# Substitutions in a nanobody against a bacterial KTSC domain-containing protein

## The starting design and its site

The starting design is a 122-residue nanobody (VHH) that sits against a mostly helical patch of a bacterial KTSC domain-containing protein. All structures and binding outcomes described here are computed predictions, and none comes from an experiment.

Target sequence: MRFEDVYFSKEDRYSIGLETDSGRYYISIPVSNGLVDYEEYYAIDTEQYKLFLGNKSAAIPFVEACRRHEHDDLLIQKPGTNRGTPV

Starting nanobody: QVQLVESGGGMVQPGGSLRLSCAASGFTFSKSFMSWVRRAPGKGPEWVSTISGRKSTPYYADSVKGRFTISRDNAKNTLYLQMNSLKPEDTALYYCARLDFSRPNEDNFDHWGQGTQVTVSS

This is the structural model for those sequences.
């Protein structure tokens, strides 16, 4: 898998990009389990990709839902046994 | 060239309903993501809702979810906002706007209407 960010929001701590091997668009958030920091990648479709790039106000509710684990079905990589929490 | 003209605003009591319309011309409406944005007295613009192009997938701010319904008629080049269960805090000038994808990172709208006033008071 090759995750390539197109946009990074430092203030709201999320990224939008393309997973180039599969061609899937994503939103990602940073997480930490106290030992390592890593990204959780949530698959989004083409319309969501366009929407979230042009309409930050629409992206924020989706990102916050991801932080609450409300979009776990969209995770490109399933979490392991020591899943981090959003940072 | 590009024109967006809102209508349907007015005065209603709390709990009331209004339907806003936005007539669009001068561009391929069916391909454009269209939004409603409102400006309350003394406040900056607040995003309300966006609807995608041909799929017509709706998206809402949390403050209006369940009360407002965005829709479009691509054959008539018209955007709609059905507003139910209106509250005094919904009082604002409501704008129809076209989303611009050329600049990520912001709520980017390249064309706006002149707005239609919605006033909710007892």
């Amino acid at each position: 898998m090759r995750f390539e960010d197109v946009y990074f929001s430092k203030e709201d701590r999320y990224s939008i990009g393309l997973e180039t091997d599969s061609g899937r668009y994503y939103i990602s958030i940073p997480v930490s389990n106290g030992l390592v920091d890593y990204e959780e990648y949530y698959a989004i479709d083409t319309e969501q990709y366009k929407l979230f790039l042009g309409n930050k106000s629409a992206a924020i509710p989706f990102v916050e839902a991801c932080r609450r684990h409300e979009h776990d079905d969209l995770l490109i990589q399933k979490p392991g046994t020591n899943r981090g929490t959003p940072v | 060239q590009v024109q967006l003209v809102e209508s349907g605003g007015g005065m209603v009591q709390p709990g009331g309903s209004l339907r806003l319309s936005c007539a669009a011309s001068g561009f391929t409406f069916s391909k454009s993501f269209m939004s409603w944005v409102r400006r309350a007295p003394g406040k900056g613009p607040e995003w309300v809702s966006t609807i995608s192009g041909r799929k017509s997938t709706p998206y809402y701010a949390d403050s209006v979810k369940g009360r407002f319904t965005i829709s479009r008629d691509n054959a008539k080049n018209t955007l709609y906002l059905q507003m139910n269960s209106l509250k005094p805090e919904d009082t604002a000038l409501y704008y129809c706007a076209r989303l611009d994808f050329s600049r990520p990172n912001e709520d980017n709208f390249d064309h706006w209407g002149q707005g239609t006033q919605v006033t909710v008071s007892s």

Residues are numbered sequentially along each chain, not by an antibody scheme, and every substitution is in the nanobody.

In CDR1, Phe33 rests against target Glu47, Lys50 and Leu51. CDR2 surrounds target Glu47 with Ser52, Lys55 and Thr57, and covers target Leu51 with Thr50 and Tyr59. Target Asn55 forms hydrogen bonds with the nanobody's Thr50, Asp107 and framework Trp47. CDR3 follows the target from Leu53 to Ser57 and reaches its strand residue Tyr7. Each candidate is made from the running best, initially this design, and compared with it.

## CDR3 and the flanking CDR1 and CDR2 contacts

N108S is predicted to be harmless but no help, so the running best stays as it is. Nanobody Asn108 makes a backbone-to-backbone hydrogen bond with target Gly54, whereas serine only grazes that residue. The interface appears able to absorb the loss of this bond.

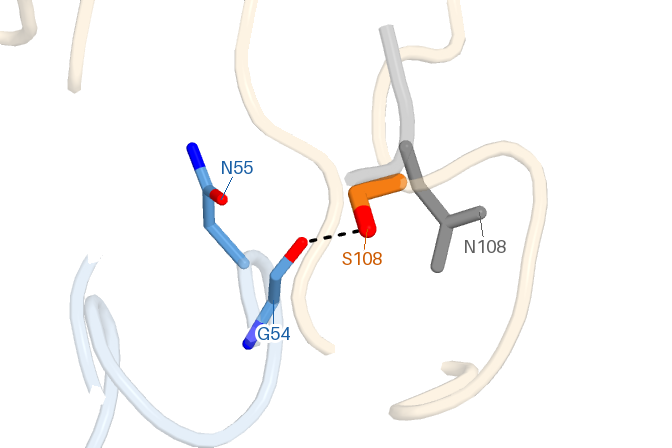
N108S beside target Gly54 and Asn55, with the old side chain in gray, the new one in orange and target residues in blue. The close-ups each come from a single predicted structure, whose polar contacts are dashed; some don't hold up in repeat predictions, and the text doesn't count them.

Y59H+R103Q is expected to reduce affinity sharply. Before the change, nanobody Tyr59 lies against target Leu51, and nanobody Arg103 only brushes target Leu53. The candidate cannot be placed reliably on the target. A smaller, more polar histidine may cover the leucine poorly, although the two substitutions are not tested separately.

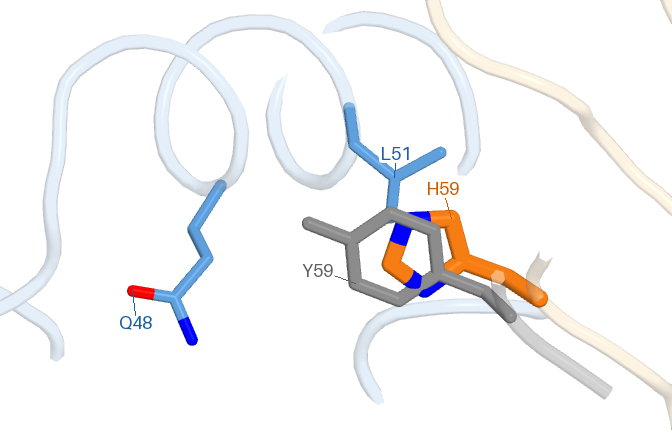
Y59H with target Gln48 and Leu51.

F33N+N105D is predicted to bind far more weakly. It replaces the ring that spans target Glu47, Lys50 and Leu51 with a small amide. It also adds a charge where nanobody Asn105 lies on target Tyr7 and bonds, backbone to backbone, with target Leu53. No dependable bound structure emerges, and either change could be responsible.

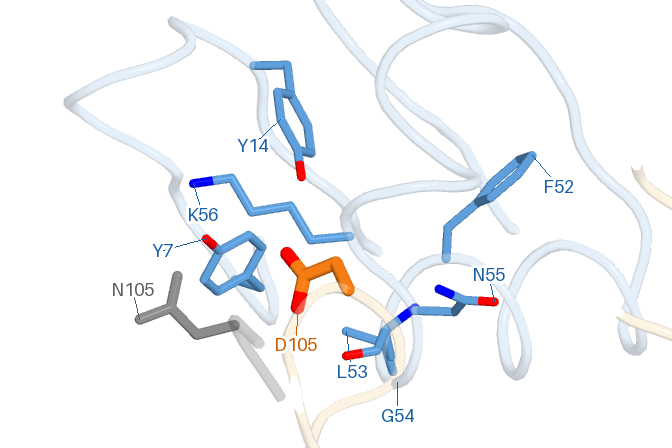
N105D laid onto the earlier design's pose, among target Tyr7, Tyr14 and Phe52 through Lys56.

With P104F, predicted binding is essentially unchanged, and the substitution is not kept. Nanobody Pro104 contacts target Tyr7 and Leu53, while phenylalanine retains only the leucine. Nanobody Leu99 also loses its contact with target Gly54. Hydrophobic cover for target Leu53 may be enough at this position.

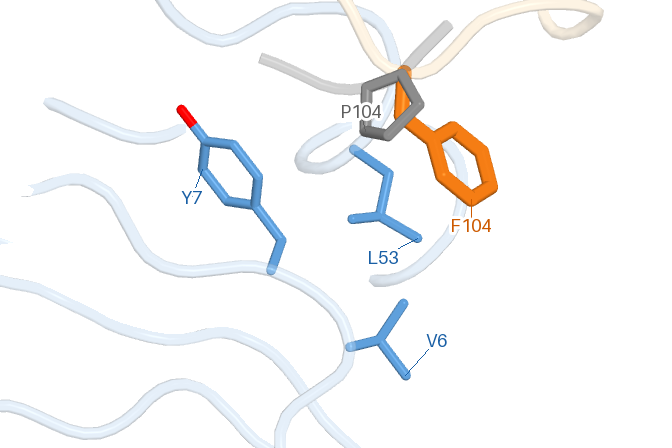
P104F near target Val6, Tyr7 and Leu53.

S52R+D107T is predicted to impair binding severely. Nanobody Ser52 hydrogen-bonds to target Glu47, and nanobody Asp107 bonds to target Asn55 and Ser57 as well as the backbone of target Lys56 and Ser57. How the candidate would sit is uncertain. Threonine probably cannot reproduce the carboxylate's network, and arginine may be too long for its site despite a charge that complements the glutamate.

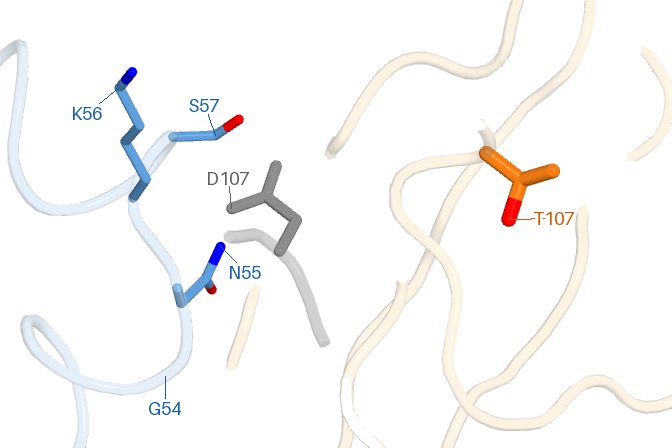
D107T superimposed on the earlier design's pose, with target Gly54, Asn55, Lys56 and Ser57.

## CDR2 at target Glu47 and Leu51

S52T+D100E is expected to enhance affinity and becomes the running best. Nanobody Thr52 keeps the hydrogen bond to target Glu47 and now also packs against it, plausibly through the added methyl group. Nanobody Glu100, like the aspartate before it, hardly meets target Gly54, though neighboring Phe101 gains contact there. The contacts point toward the threonine, but its effect is not isolated.

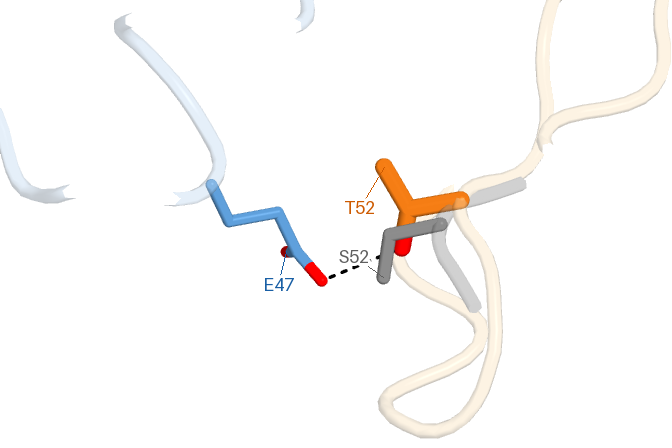
S52T next to target Glu47.

T52D is predicted to be very harmful. Threonine both bonds to and packs against target Glu47, and with aspartate there is no reliable model of the complex. The likely reason is that a hydrogen-bond donor gives way to a negative charge directly beside the target's carboxylate.

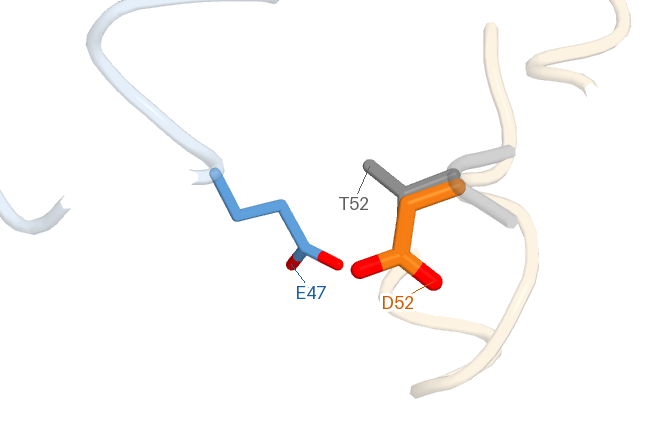
T52D placed on the earlier design's pose, beside target Glu47.

The Y59F candidate is expected to be a much weaker binder. In the running best, nanobody Tyr59 lies against target Leu51 and Phe52, and removing its hydroxyl leaves the binding arrangement uncertain. The contacts do not explain this, since the ring remains and the hydroxyl has no modelled hydrogen bond to the target.

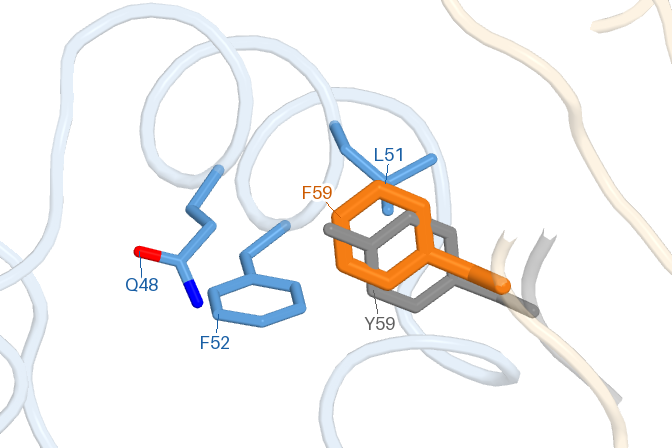
Y59F with target Gln48, Leu51 and Phe52.

## The loops along target Asp45 to Lys56

R54E+E106G is predicted to bind more tightly, and both substitutions are carried forward. Nanobody Arg54 has no stable contact with the target, whereas the backbone of Glu54 hydrogen-bonds to target Glu47. Nanobody Glu106 only skims target Lys56, whereas glycine forms a backbone-to-backbone bond with it. Elsewhere, nanobody Phe33 gains packing against target Lys50, and nanobody Phe101 loses it against target Gly54. Both new bonds use the main chain, which suggests better-seated loops, but neither substitution can be credited alone.

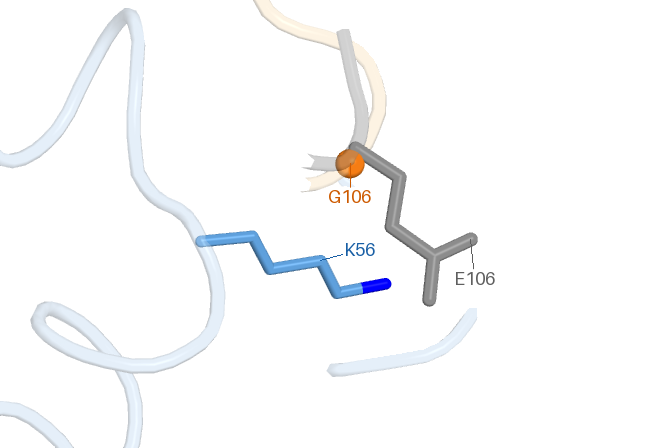
E106G beside target Lys56.

Y59Q+N105I is expected to reduce affinity. Glutamine still meets target Leu51, as tyrosine does. Nanobody Asn105 by now only brushes target Tyr7 and Leu53, while isoleucine packs against both and against target Lys56. The nanobody's Trp47, Phe101 and Gly106 also gain contacts, but its Pro104 loses target Tyr7 and Leu53. Isoleucine may simply displace the proline, and glutamine may be a poor stand-in for tyrosine.

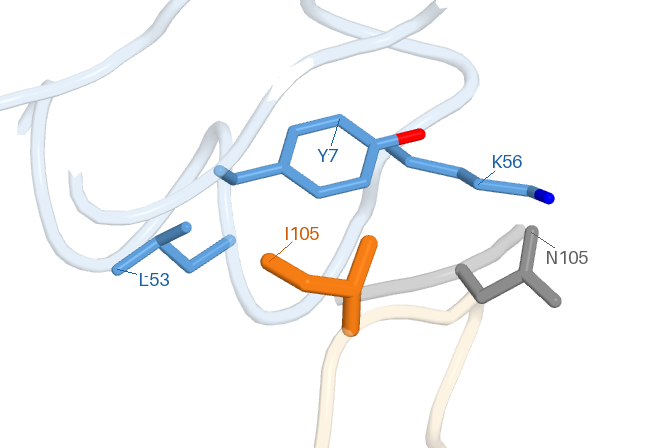
N105I among target Tyr7, Leu53 and Lys56.

For G53D+K55L, binding is predicted to be far weaker. Nanobody Gly53 scarcely reaches target Glu47, and the aspartate replacing it forms a salt bridge with target Lys50. Leucine keeps the packing of nanobody Lys55 against target Glu47, but loses its backbone bond to that residue and its salt bridge with target Asp45. Nanobody Phe33 also parts from target Glu47. The new salt bridge apparently does not repay these losses on an acidic stretch of the target.

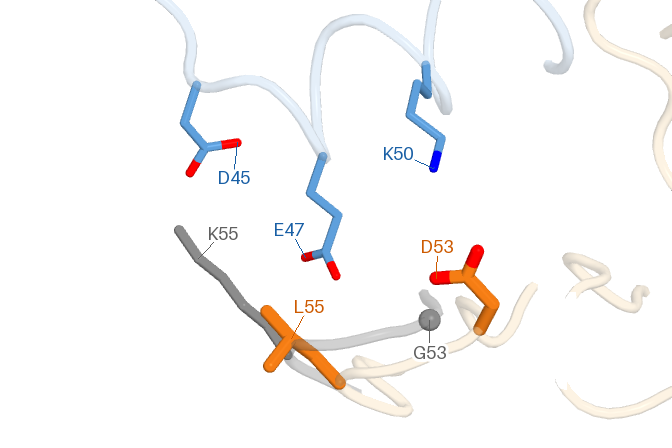
K55L and G53D with target Asp45, Glu47 and Lys50.

F33K is predicted to impair binding greatly. The phenylalanine spans target Glu47, Lys50 and Leu51, and the lysine candidate finds no trustworthy placement. A flexible, charged chain probably cannot replace the ring's broad nonpolar face, and it may also repel target Lys50.

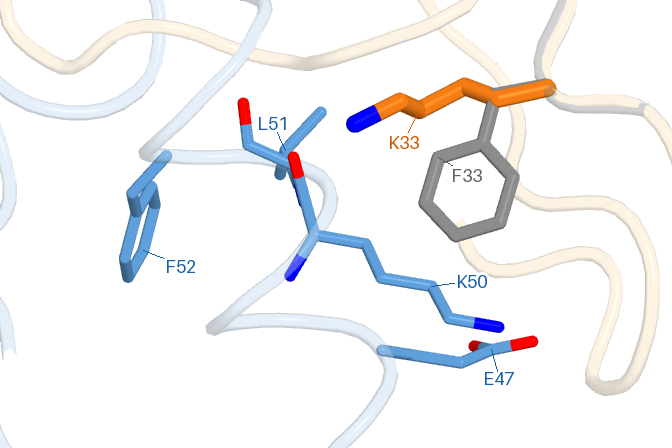
F33K laid onto the earlier design's pose, with target Glu47, Lys50, Leu51 and Phe52.

## The CDR3 backbone at target Leu53 and Lys56

N105G is predicted to be helpful and joins the running best. Asparagine makes only glancing contact with target Tyr7 and Leu53, while glycine forms the backbone-to-backbone hydrogen bond with Leu53 also seen in the starting design. The gain belongs to this single substitution, perhaps because glycine lets the loop bend into a conformation that presents its main chain to the target.

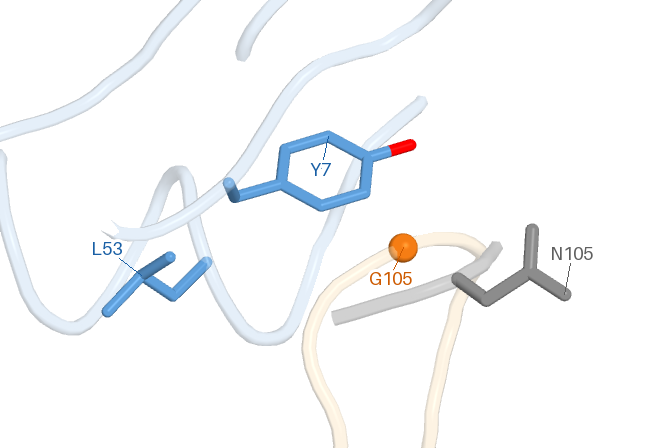
N105G near target Tyr7 and Leu53.

G106T is expected to leave affinity about the same and is not carried forward. Glycine and threonine make the same backbone-to-backbone bond with target Lys56. That bond therefore does not seem to depend on glycine's special flexibility.

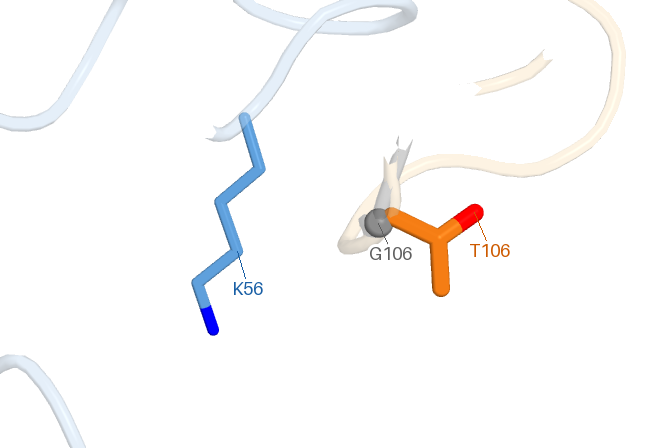
G106T next to target Lys56.

## CDR2 and the base of CDR3

T52Y+L99Q is expected to give a far weaker binder. Tyrosine still lies against target Glu47 but lacks threonine's hydrogen bond. Nanobody Leu99 packs against target Leu51, Gly54 and Asn55, and glutamine trades this for hydrogen bonds to Asn55 and the Gly54 backbone. Meanwhile, nanobody Trp47 and Thr50 lose their bonds to target Asn55, and nanobody Lys55 loses its salt bridge with target Asp45. Glutamine may compete with the asparagine's existing partners while tyrosine crowds CDR2, though their effects cannot be separated.

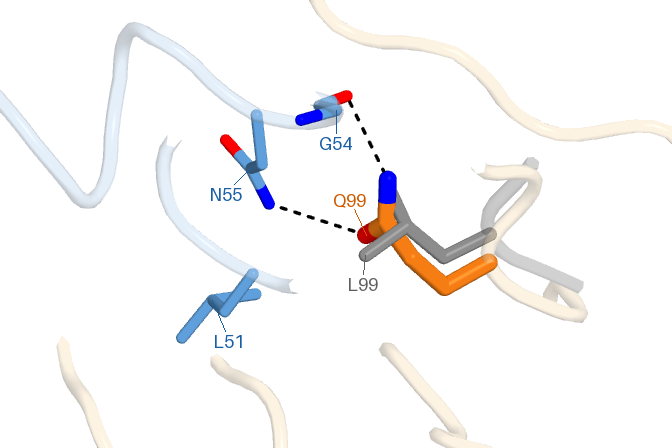
L99Q with target Leu51, Gly54 and Asn55.

G53S+E100D is predicted to improve binding, and the candidate becomes the running best. Where glycine makes only marginal contact with target Glu47, nanobody Ser53 bonds to it through both backbone and side chain. E100D restores the starting aspartate, and contact with target Gly54 stays faint. Nanobody Glu54 now lies close to the like charge of target Glu47, a possible cost. The serine's bonds are the likelier source of the gain, although it is not tested alone.

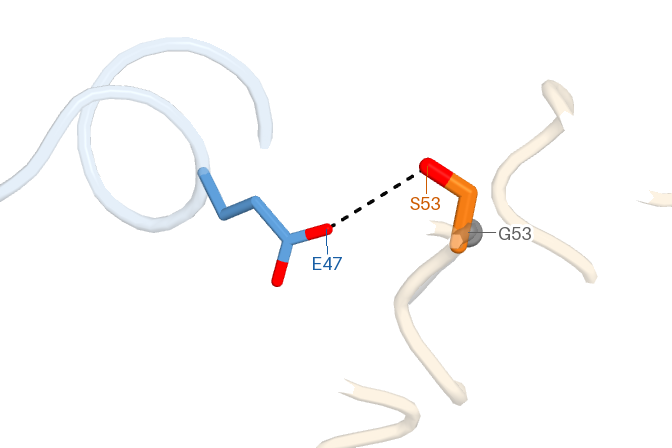
G53S beside target Glu47.

Y59T+L99P is predicted to be strongly harmful. Threonine keeps tyrosine's contact with target Leu51, but proline retains none of the leucine's packing against target Leu51, Gly54 and Asn55. Nanobody Pro104 loses target Tyr7, and nanobody Asn108 loses its backbone bond to target Gly54, although nanobody Phe101 gains contact with that glycine. Proline may distort CDR3 from its base, and the loss of tyrosine may contribute as well.

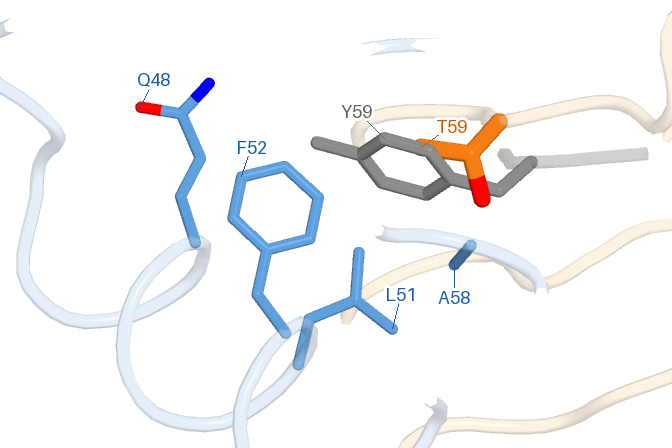
Y59T with target Gln48, Leu51, Phe52 and Ala58.

## The whole interface

The best design overall carries S52T+G53S+R54E+N105G+E106G relative to the start. It is predicted to bind far more tightly than the starting design, and its interface is modelled with confidence.

Final nanobody: QVQLVESGGGMVQPGGSLRLSCAASGFTFSKSFMSWVRRAPGKGPEWVSTITSEKSTPYYADSVKGRFTISRDNAKNTLYLQMNSLKPEDTALYYCARLDFSRPGGDNFDHWGQGTQVTVSS

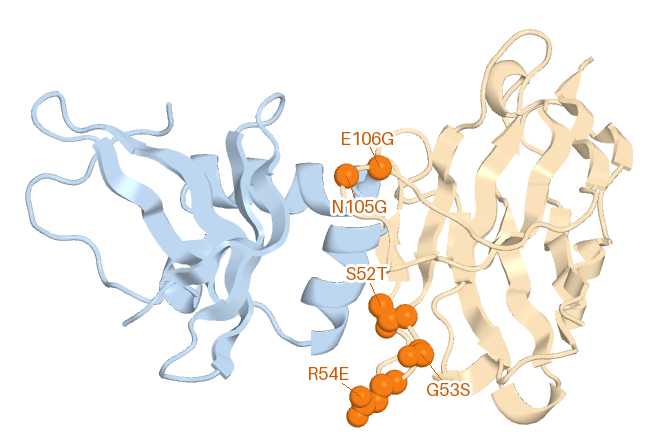
The final complex, with the target in pale blue, the nanobody in pale orange and the side chains that differ from the start as orange spheres.

The predictions favor a binder that surrounds target Glu47 with hydrogen-bond donors. Small hydroxyl side chains suit nanobody positions 52 and 53, supported by the CDR2 backbone and by a lysine at 55 that reaches target Asp45. Around target Leu51, the preferred nanobody residues are phenylalanine at 33, leucine at 99 and tyrosine at 59, where even phenylalanine falls far short.

From target Leu53 to Ser57, the favored interface relies largely on hydrogen bonds. Nanobody Trp47, Thr50 and Asp107 hold target Asn55, while the CDR3 backbone pairs with the target's, helped by glycine at 105. Nanobody positions 104, 106 and 108 tolerate phenylalanine, threonine and serine, respectively.

The predictions argue most directly against aspartate at nanobody position 52, lysine at 33 and removal of the hydroxyl at 59. Paired substitutions also suggest avoiding bulky residues at 52, glutamine or proline at 99, and the loss of nanobody Lys55 or Asp107. They favor new contacts that leave the existing network around target Glu47, Leu51 and Asn55 intact.